Editing a nanobody against an LCCL domain-containing protein

The surface this nanobody covers is made mostly of loops, with a few helix and strand residues alongside, and it mixes aromatic, aliphatic, polar and charged side chains. It belongs to an LCCL domain-containing protein from Spirochaetia, and the sequence used may be just one domain of that protein.

Target sequence: MRIKWILPILSVVALAACGPKPIDVQCTDSVQKIKTMTEGKNEFAVKCPAGCGQGSIWGTDIYTTDSSICKAALHAGVIKQDGGKVSVELLPGQDSYEGSERNGVTTSSWPSYGSSFKVK

Starting nanobody: QVQLQESGGGLVQAGGSLRLSCAASGSITSKYSFGWYRQAPGKEREQVAGIASSGRTAYADSVKGRFTISRDNDTVYLQMNSLKPEDTAVYYCAAYDSSKKSVWDVELYWGQGTQVTVSS

This is the structural model for those sequences.
């Protein structure tokens, strides 16, 4: 006598572990511009529109907090010209930031600044 | 406790030059760094040039080769050459203590700004 496997409908409680909504930013917005929207967190997400490449940025991999987030994300290779979600991590400032050219984006050097970020 | 006073703004034709000055007073130390920022109508404030306490300089791509930041004691200058209509903005001098590092914003001291208008 074959016992039929009865698949219970697993009501998987959808772990809608959607993290907090990304902050919608413009192509030139810096961490300093959006500070009040970060809820005091040292790590948060932003959504970059398509076609970013504007603004000023200083550094490579680690950028000054007055740098444009979305241009830094292009430079780091986290997004392409179609934009997208970027995770931002705040870091202490550094005594030196070296500029470079990566992914079609050129950044400037800066000798010292009080706070930094990286993107992933 | 740090006061900054800009001067030298005005109206100039495209291709012309201006020299901005920023006199710093108060609790300035040898660890302070300075920057020139600008804000055009409808745009975010952006850093265009900086000079570290070490004397090292850095520039935004949009002004590199045209603008020169320099410092003589507690006075900081911005020499602006080959001016374009897109350089029209209020220019702010800013200062910060380079010895302070933070995960959050750098505490910046600001001047009141000086208007630069470049006509075609």
């Amino acid at each position: 006598m074959r016992i039929k496997w009865i698949l219970p409908i697993l009501s998987v409680v959808a772990l809608a572990a959607c993290g907090p909504k990304p902050i919608d930013v413009q192509c030139t917005d810096s961490v300093q511009k959006i500070k009040t929207m970060t809820e005091g967190k040292n790590e948060f997400a932003v959504k970059c529109p398509a076609g970013c490449g504007q603004g000023s940025i200083w550094g490579t991999d680690i950028y000054t907090t007055d740098s444009s987030i979305c241009k830094a994300a292009l430079h780091a290779g986290v997004i392409k010209q179609d934009g997208g979600k970027v995770s931002v991590e705040l870091l202490p400032g550094q005594d030196s930031y070296e500029g470079s050219e990566r992914n079609g984006v050129t950044t400037s050097s800066w000798p010292s600044y009080g706070s930094s970020f990286k993107v992933k | 406790q740090v006061q900054l006073q800009e001067s030298g703004g005005g109206l100039v034709q495209a291709g012309g030059s201006l020299r901005l000055s920023c006199a710093a007073s108060g609790s300035i130390t040898s660890k302070y760094s300075f920057g020139w920022y600008r804000q055009a109508p409808g745009k975010e404030r952006e850093q265009v040039a900086g000079i570290a306490s070490s004397g090292r300089t850095a520039y935004a791509d949009s002004v590199k080769g045209r603008f020169t930041i320099s410092r003589d004691n507690d006075t900081v200058y911005l020499q602006m050459n080959s001016l374009k209509p897109e350089d029209t903005a209020v220019y702010y001098c800013a200062a910060y203590d380079s010895s302070k590092k933070s995960v959050w914003d750098v505490e910046l001291y600001w001047g009141q700004g000086t208007q630069v208008t470049v006509s075609s």

Every structure here, and every gain, loss or lack of change, is a computed estimate rather than a measurement. Each mutant is made from and compared with the parent sequence, meaning the best design so far. Numbering runs sequentially along each chain and follows no antibody scheme. All edits are in the binder, whose three variable loops are called CDR1, CDR2 and CDR3.

1. What does Tyr96Pro do in CDR3? The starting nanobody cannot be placed reliably on the target, so Tyr96 has no known partners. Prediction: The edit is damaging. The mutant's placement is also uncertain, leaving no contacts to explain the result, though proline may restrict the backbone at the base of the loop.

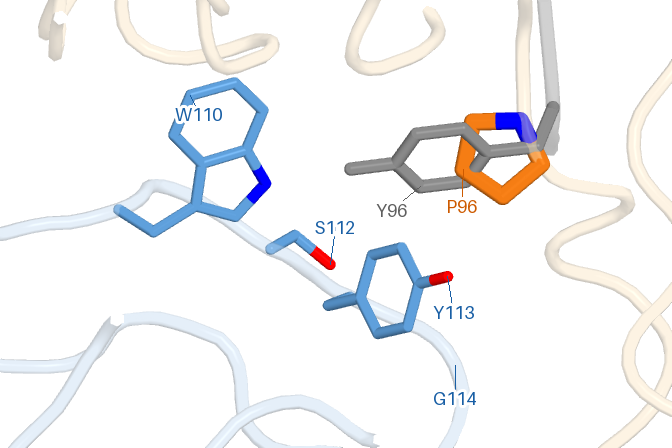
Tyr96Pro, with the old side chain gray, the new one orange, and target Trp110, Ser112, Tyr113 and Gly114 blue. Only one of the repeated predictions is pictured each time, with dashes for its possible hydrogen bonds; the description keeps to bonds found in a majority of the models.

2. How does Arg56Asp + Val103Ser fare? These residues lie in CDR2 and CDR3 respectively, and neither has assignable contacts. Prediction: The pair is tolerated, without a gain, and is not kept. Asp56 grazes target Pro111 and Ser103 rests against target Leu91, apparently adding too little to matter.

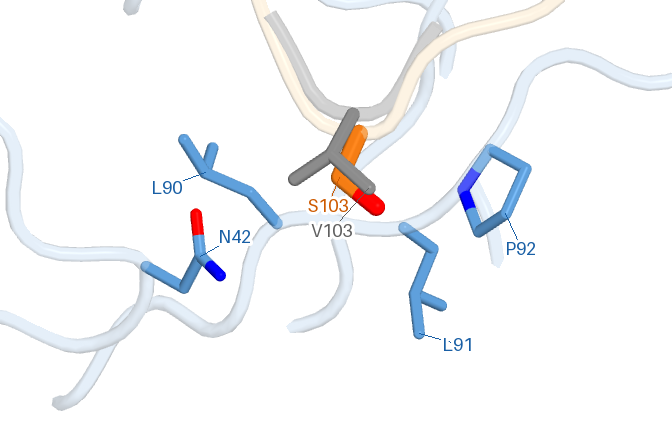
Val103Ser with target Asn42, Leu90, Leu91 and Pro92.

3. What follows from Ala58Pro in CDR2, where the alanine's partners are likewise unknown? Prediction: The mutant comes out behind. It finds no dependable position on the target, so contacts offer no explanation; proline's ring may be too bulky or rigid here.

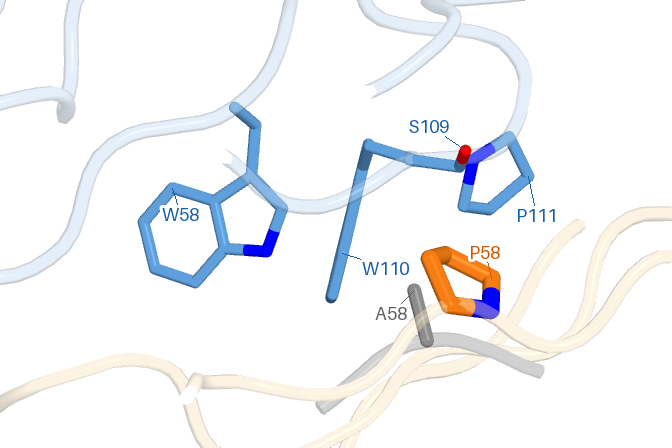
Ala58Pro with target Trp58, Ser109, Trp110 and Pro111.

4. What about Phe34Gly + Ser102Asp, which removes a ring from CDR1 and adds a charge to CDR3? Neither old residue has defined contacts. Prediction: The mutant is about level with the parent sequence, which stays. Gly34 lies just within reach of target Trp110, and Asp102 of target Gly114 and Ser115, probably too loosely to help.

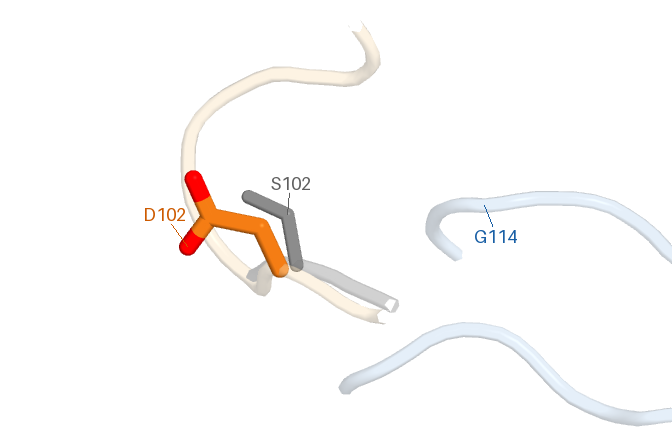
Ser102Asp with target Gly114.

5. Does Ser102Phe, putting an aromatic ring in place of that same serine, make a difference? Prediction: It is tolerated but no better, and is set aside. Phe102 forms a backbone-to-backbone hydrogen bond with target Gly114, a kind of bond that does not call for a ring.

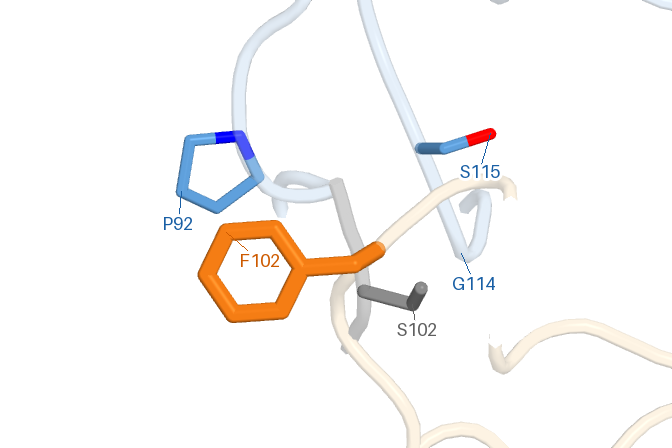
Ser102Phe with target Pro92, Gly114 and Ser115.

6. What happens when Tyr96Ala trims the CDR3 tyrosine, still without known partners, to a methyl group? Prediction: This mutant comes out behind. Its placement remains unresolved, but the losses with both alanine and proline suggest that the position needs a larger side chain.

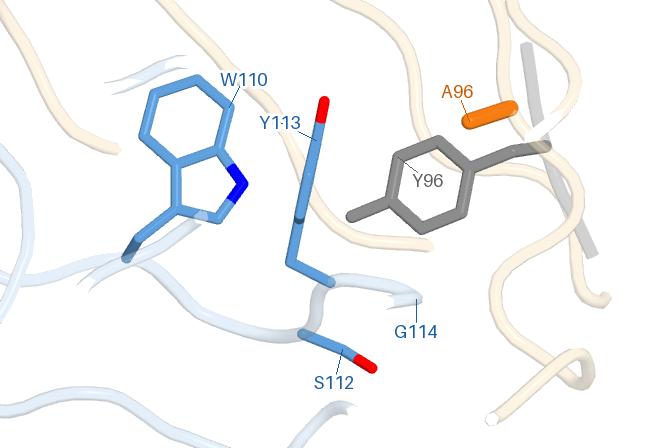
Tyr96Ala with target Trp110, Ser112, Tyr113 and Gly114.

7. How does Trp104Tyr, exchanging one aromatic residue for another in CDR3, compare? The tryptophan has no assignable contacts. Prediction: The edit is advantageous, and the mutant becomes the parent sequence. The nanobody now has a defined position, with Tyr104 lying against target Lys35, Gly40, Lys41 and Leu90 and hydrogen bonding to target Thr38 and the Lys41 backbone. A smaller ring tipped with a hydroxyl probably suits this partly polar patch.

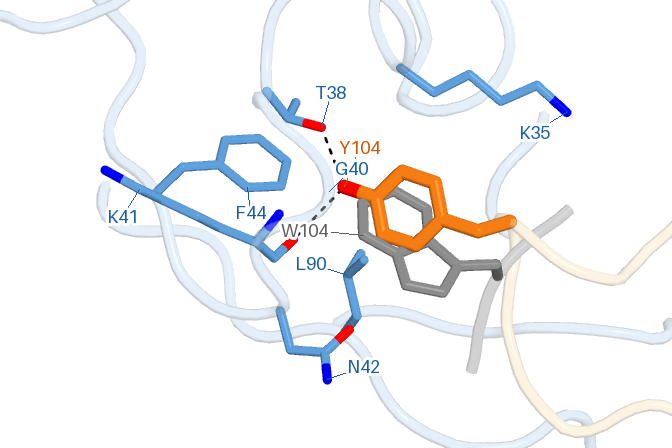
Trp104Tyr with target Lys35, Thr38, Gly40, Lys41 and Leu90.

8. What is the effect of Arg56Leu? In the parent sequence, this CDR2 arginine forms a salt bridge with target Glu98 and leans on target Pro111. Prediction: The edit is tolerated, and the parent sequence is retained. Leu56 only brushes target Asp95 and Pro111, so the salt bridge seems to be worth little, as is common for charge pairs exposed to water.

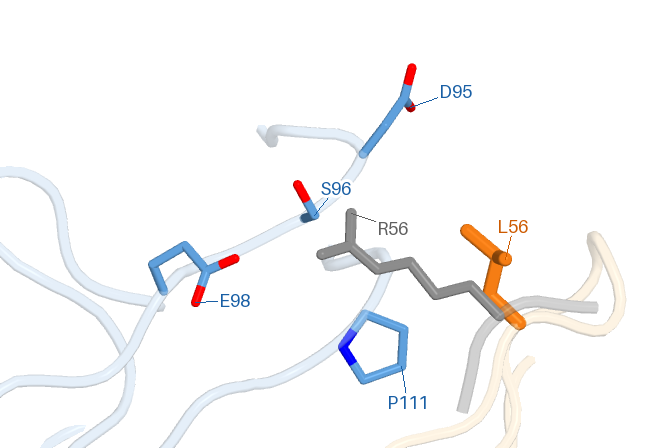
Arg56Leu with target Asp95, Glu98 and Pro111.

9. What does Lys100Pro + Tyr104Ala do to CDR3? Lys100 skims target Gly114, while Tyr104 occupies the patch around target Lys35, Thr38 and Leu90. Prediction: The pair is damaging. Pro100 hardly reaches target Pro92 and Gly93, and Ala104 has no lasting contact. The nanobody shifts: its Val103 leaves target Val31, Gln32 and Lys35 for Leu91, its Glu44 forms a salt bridge with target Lys33, and its Gln47 hydrogen bonds to target Asp66. Losing the tyrosine is a plausible cause, but the proline's effect cannot be separated from it.

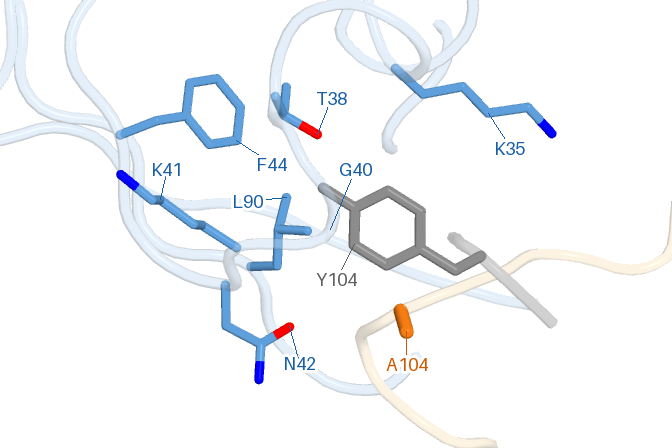
Tyr104Ala with target Lys35, Thr38, Lys41 and Leu90.

10. What if Arg56Gly removes the side chain that meets target Glu98 and Pro111 altogether? Prediction: The mutant comes out about even and is not carried forward. Gly56 makes only glancing contact with target Pro111, while binder Leu108 settles against target Gln32. In this arrangement, the arginine again looks dispensable.

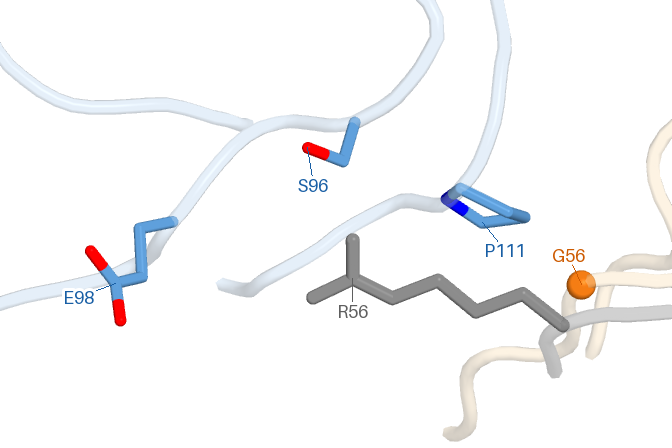
Arg56Gly with target Ser96, Glu98 and Pro111.

11. How does Gly50Ile fare in CDR2, where the glycine is only just in touch with target Trp110 and Pro111? Prediction: It comes out behind the parent sequence. Ile50 presses against target Trp58 and Trp110, but binder Val106 loses its contact with target Gly114. The added hydrophobic packing may not repay the disturbance to CDR3.

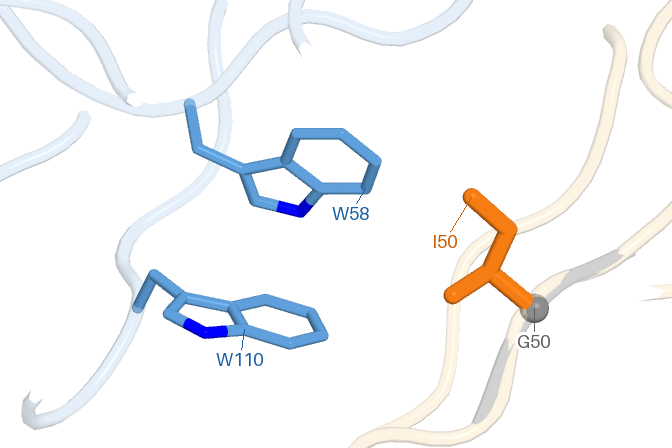
Gly50Ile with target Trp58 and Trp110, the old binder laid onto the new pose.

12. What comes of Ser33Leu + Ala58Val? Ser33 in CDR1 has no consistent target partner, and Ala58 sits against target Trp110 and Pro111. Prediction: Together the edits are damaging. The nanobody can no longer be placed with confidence. Either larger side chain could cause crowding, and this mutant does not tell them apart.

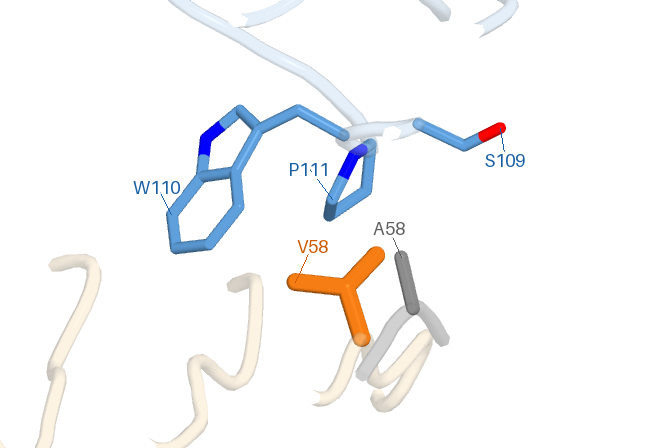
Ala58Val with target Ser109, Trp110 and Pro111.

13. Where does Gly50Lys + Tyr96Leu land? Gly50 grazes target Trp110 and Pro111, while Tyr96 rests on target Tyr113 and hydrogen bonds to the backbone of target Ser112. Prediction: The mutant comes out ahead, and both edits enter the parent sequence. Lys50 lies along target Trp58 and Trp110 and forms a salt bridge with target Asp66, and Leu96 keeps the contact with target Tyr113. The nanobody shifts, bringing its Ala52 and Arg56 onto target Trp110 and its Glu44 into a salt bridge with target Lys33. Binder Gln47 leaves both tryptophans, and binder Ala58 leaves target Pro111. Lysine's hydrocarbon stem and charged tip seem to suit aromatic rings beside an acid, though neither edit can take sole credit.

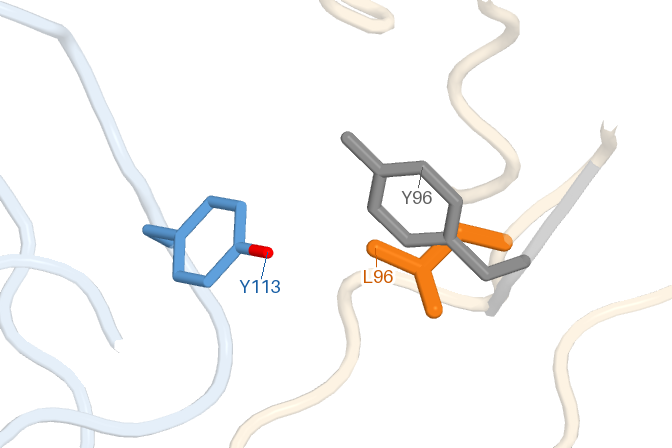
Tyr96Leu with target Tyr113, the old binder laid onto the new pose.

14. What happens when Lys50Val replaces the side chain spanning target Trp58, Trp110 and Asp66? Prediction: The edit is severely damaging. Val50 contacts target Trp110 and Pro111 but cannot make the salt bridge. Binder Gln47 returns to target Trp58, and binder Arg56 comes off target Trp110. Taken with the isoleucine result, this suggests that position 50 needs reach and positive charge as well as hydrophobic surface.

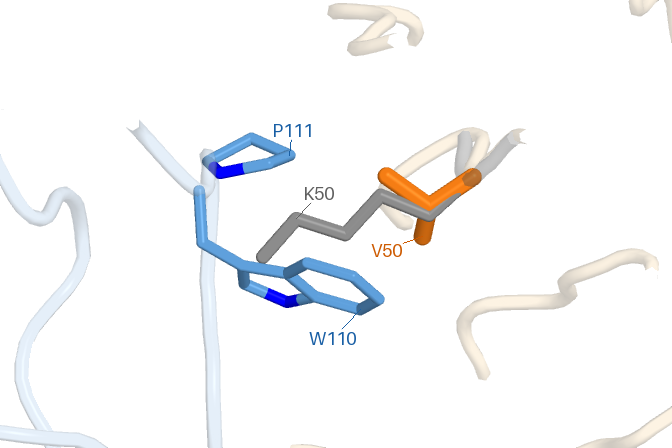
Lys50Val with target Trp110 and Pro111, the old binder laid onto the new pose.

15. What does Arg56Asn do, with the arginine resting on target Trp110 and Pro111? Prediction: The mutant comes out behind. Asn56 keeps only the contact with target Pro111, although binder Glu44 picks up target Gln26. The earlier, tolerated replacements were made before the arginine lay against target Trp110, so its length probably became useful when the nanobody shifted.

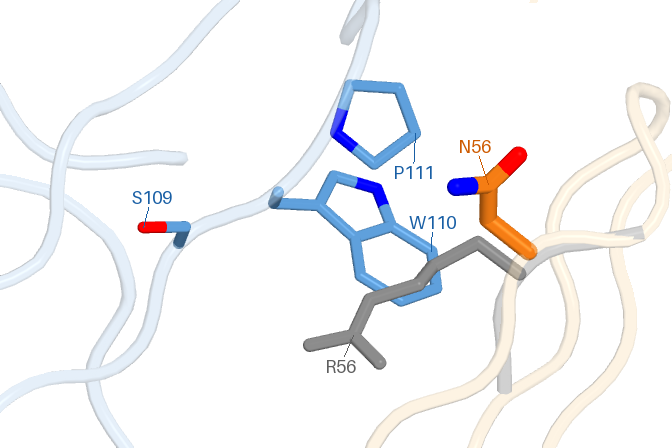
Arg56Asn with target Ser109, Trp110 and Pro111.

16. How does Asp105Gly fare, at a CDR3 position with no persistent target contact? Prediction: It is strongly advantageous and joins the parent sequence. The Gly105 backbone hydrogen bonds to target Ser115. In the binder's framework, Tyr37 gains a hydrogen bond to target Gln32, Gln47 bonds to target Asp66, and Glu44 settles against target Lys33. Binder Val103 gives up target Val31, Gln32 and Lys35. Glycine's flexibility, the removal of a negative charge, or both may let the loop and framework sit more snugly.

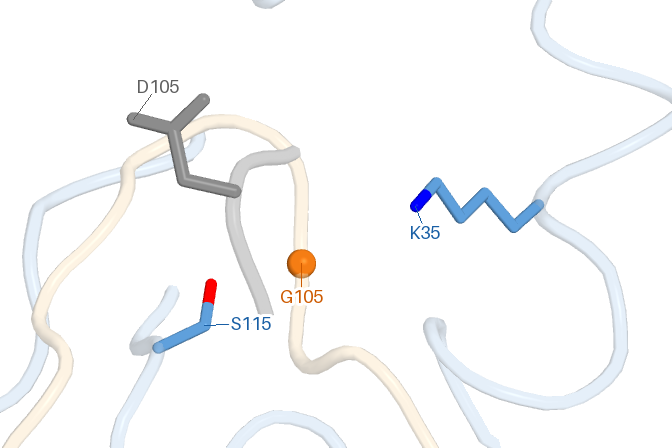
Asp105Gly with target Lys35 and Ser115, the old binder laid onto the new pose.

17. What does Ala58Val do alone, with the alanine lying against target Trp58 and Trp110? Prediction: The mutant comes out far behind and is discarded. No reliable placement remains, so there are no new contacts to inspect. As with proline, the likely difficulty is that little more than a methyl group fits here.

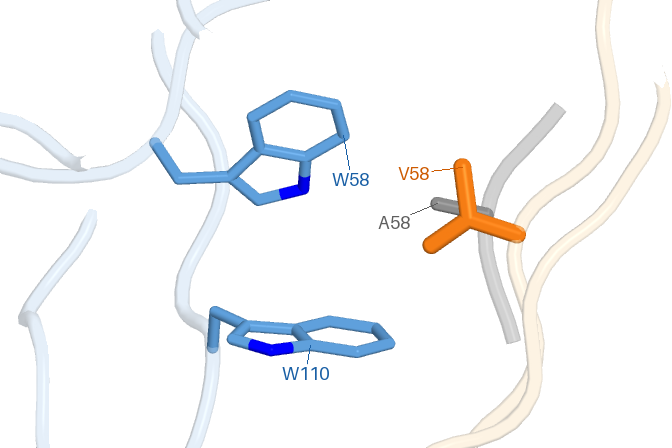
Ala58Val with target Trp58 and Trp110.

The best design overall is mutant 16, which carries Gly50Lys + Tyr96Leu + Trp104Tyr + Asp105Gly. It comes out far ahead of the starting nanobody in the prediction, and its interface is modelled with confidence.

Final sequence: QVQLQESGGGLVQAGGSLRLSCAASGSITSKYSFGWYRQAPGKEREQVAKIASSGRTAYADSVKGRFTISRDNDTVYLQMNSLKPEDTAVYYCAALDSSKKSVYGVELYWGQGTQVTVSS

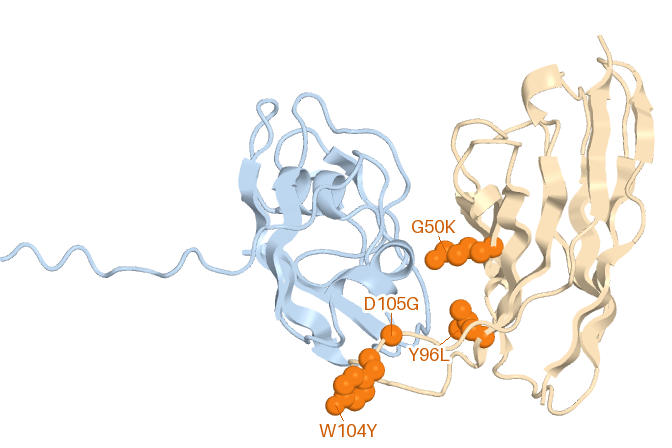
The whole final complex, with the target pale blue, the binder pale orange and the side chains that differ from the start as orange spheres.

What does this target want from a binder? The predictions favor a CDR2 fitted around target Trp58, Trp110 and Pro111. That means a long, positive lysine at binder position 50 to reach target Asp66, a small alanine at 58, and an arginine at 56 lying across target Trp110 and Pro111, which binder Ala52 also touches.

In CDR3, they favor a sizeable side chain such as leucine at 96 against target Tyr113, tyrosine over tryptophan at 104, and glycine at 105. In the final model Tyr104 makes only a backbone hydrogen bond to target Lys35, so its earlier contacts may no longer explain its value. Binder Ser98, Ser102 and Gly105 use their backbones to bond along target Ser112 to Ser115. Binder Lys101 pairs with target Asp95, while binder Val103 and Val106 cover target Leu91 and Tyr113 respectively. The framework adds polar contacts from Tyr37, Glu44 and Gln47 to target Gln32, Lys33 and Asp66, although Glu44 also sits near the like charge of target Asp29.

The predictions argue against valine or isoleucine at binder position 50, valine or proline at 58, alanine or proline at 96, and shortening Arg56 to asparagine once it rests on target Trp110.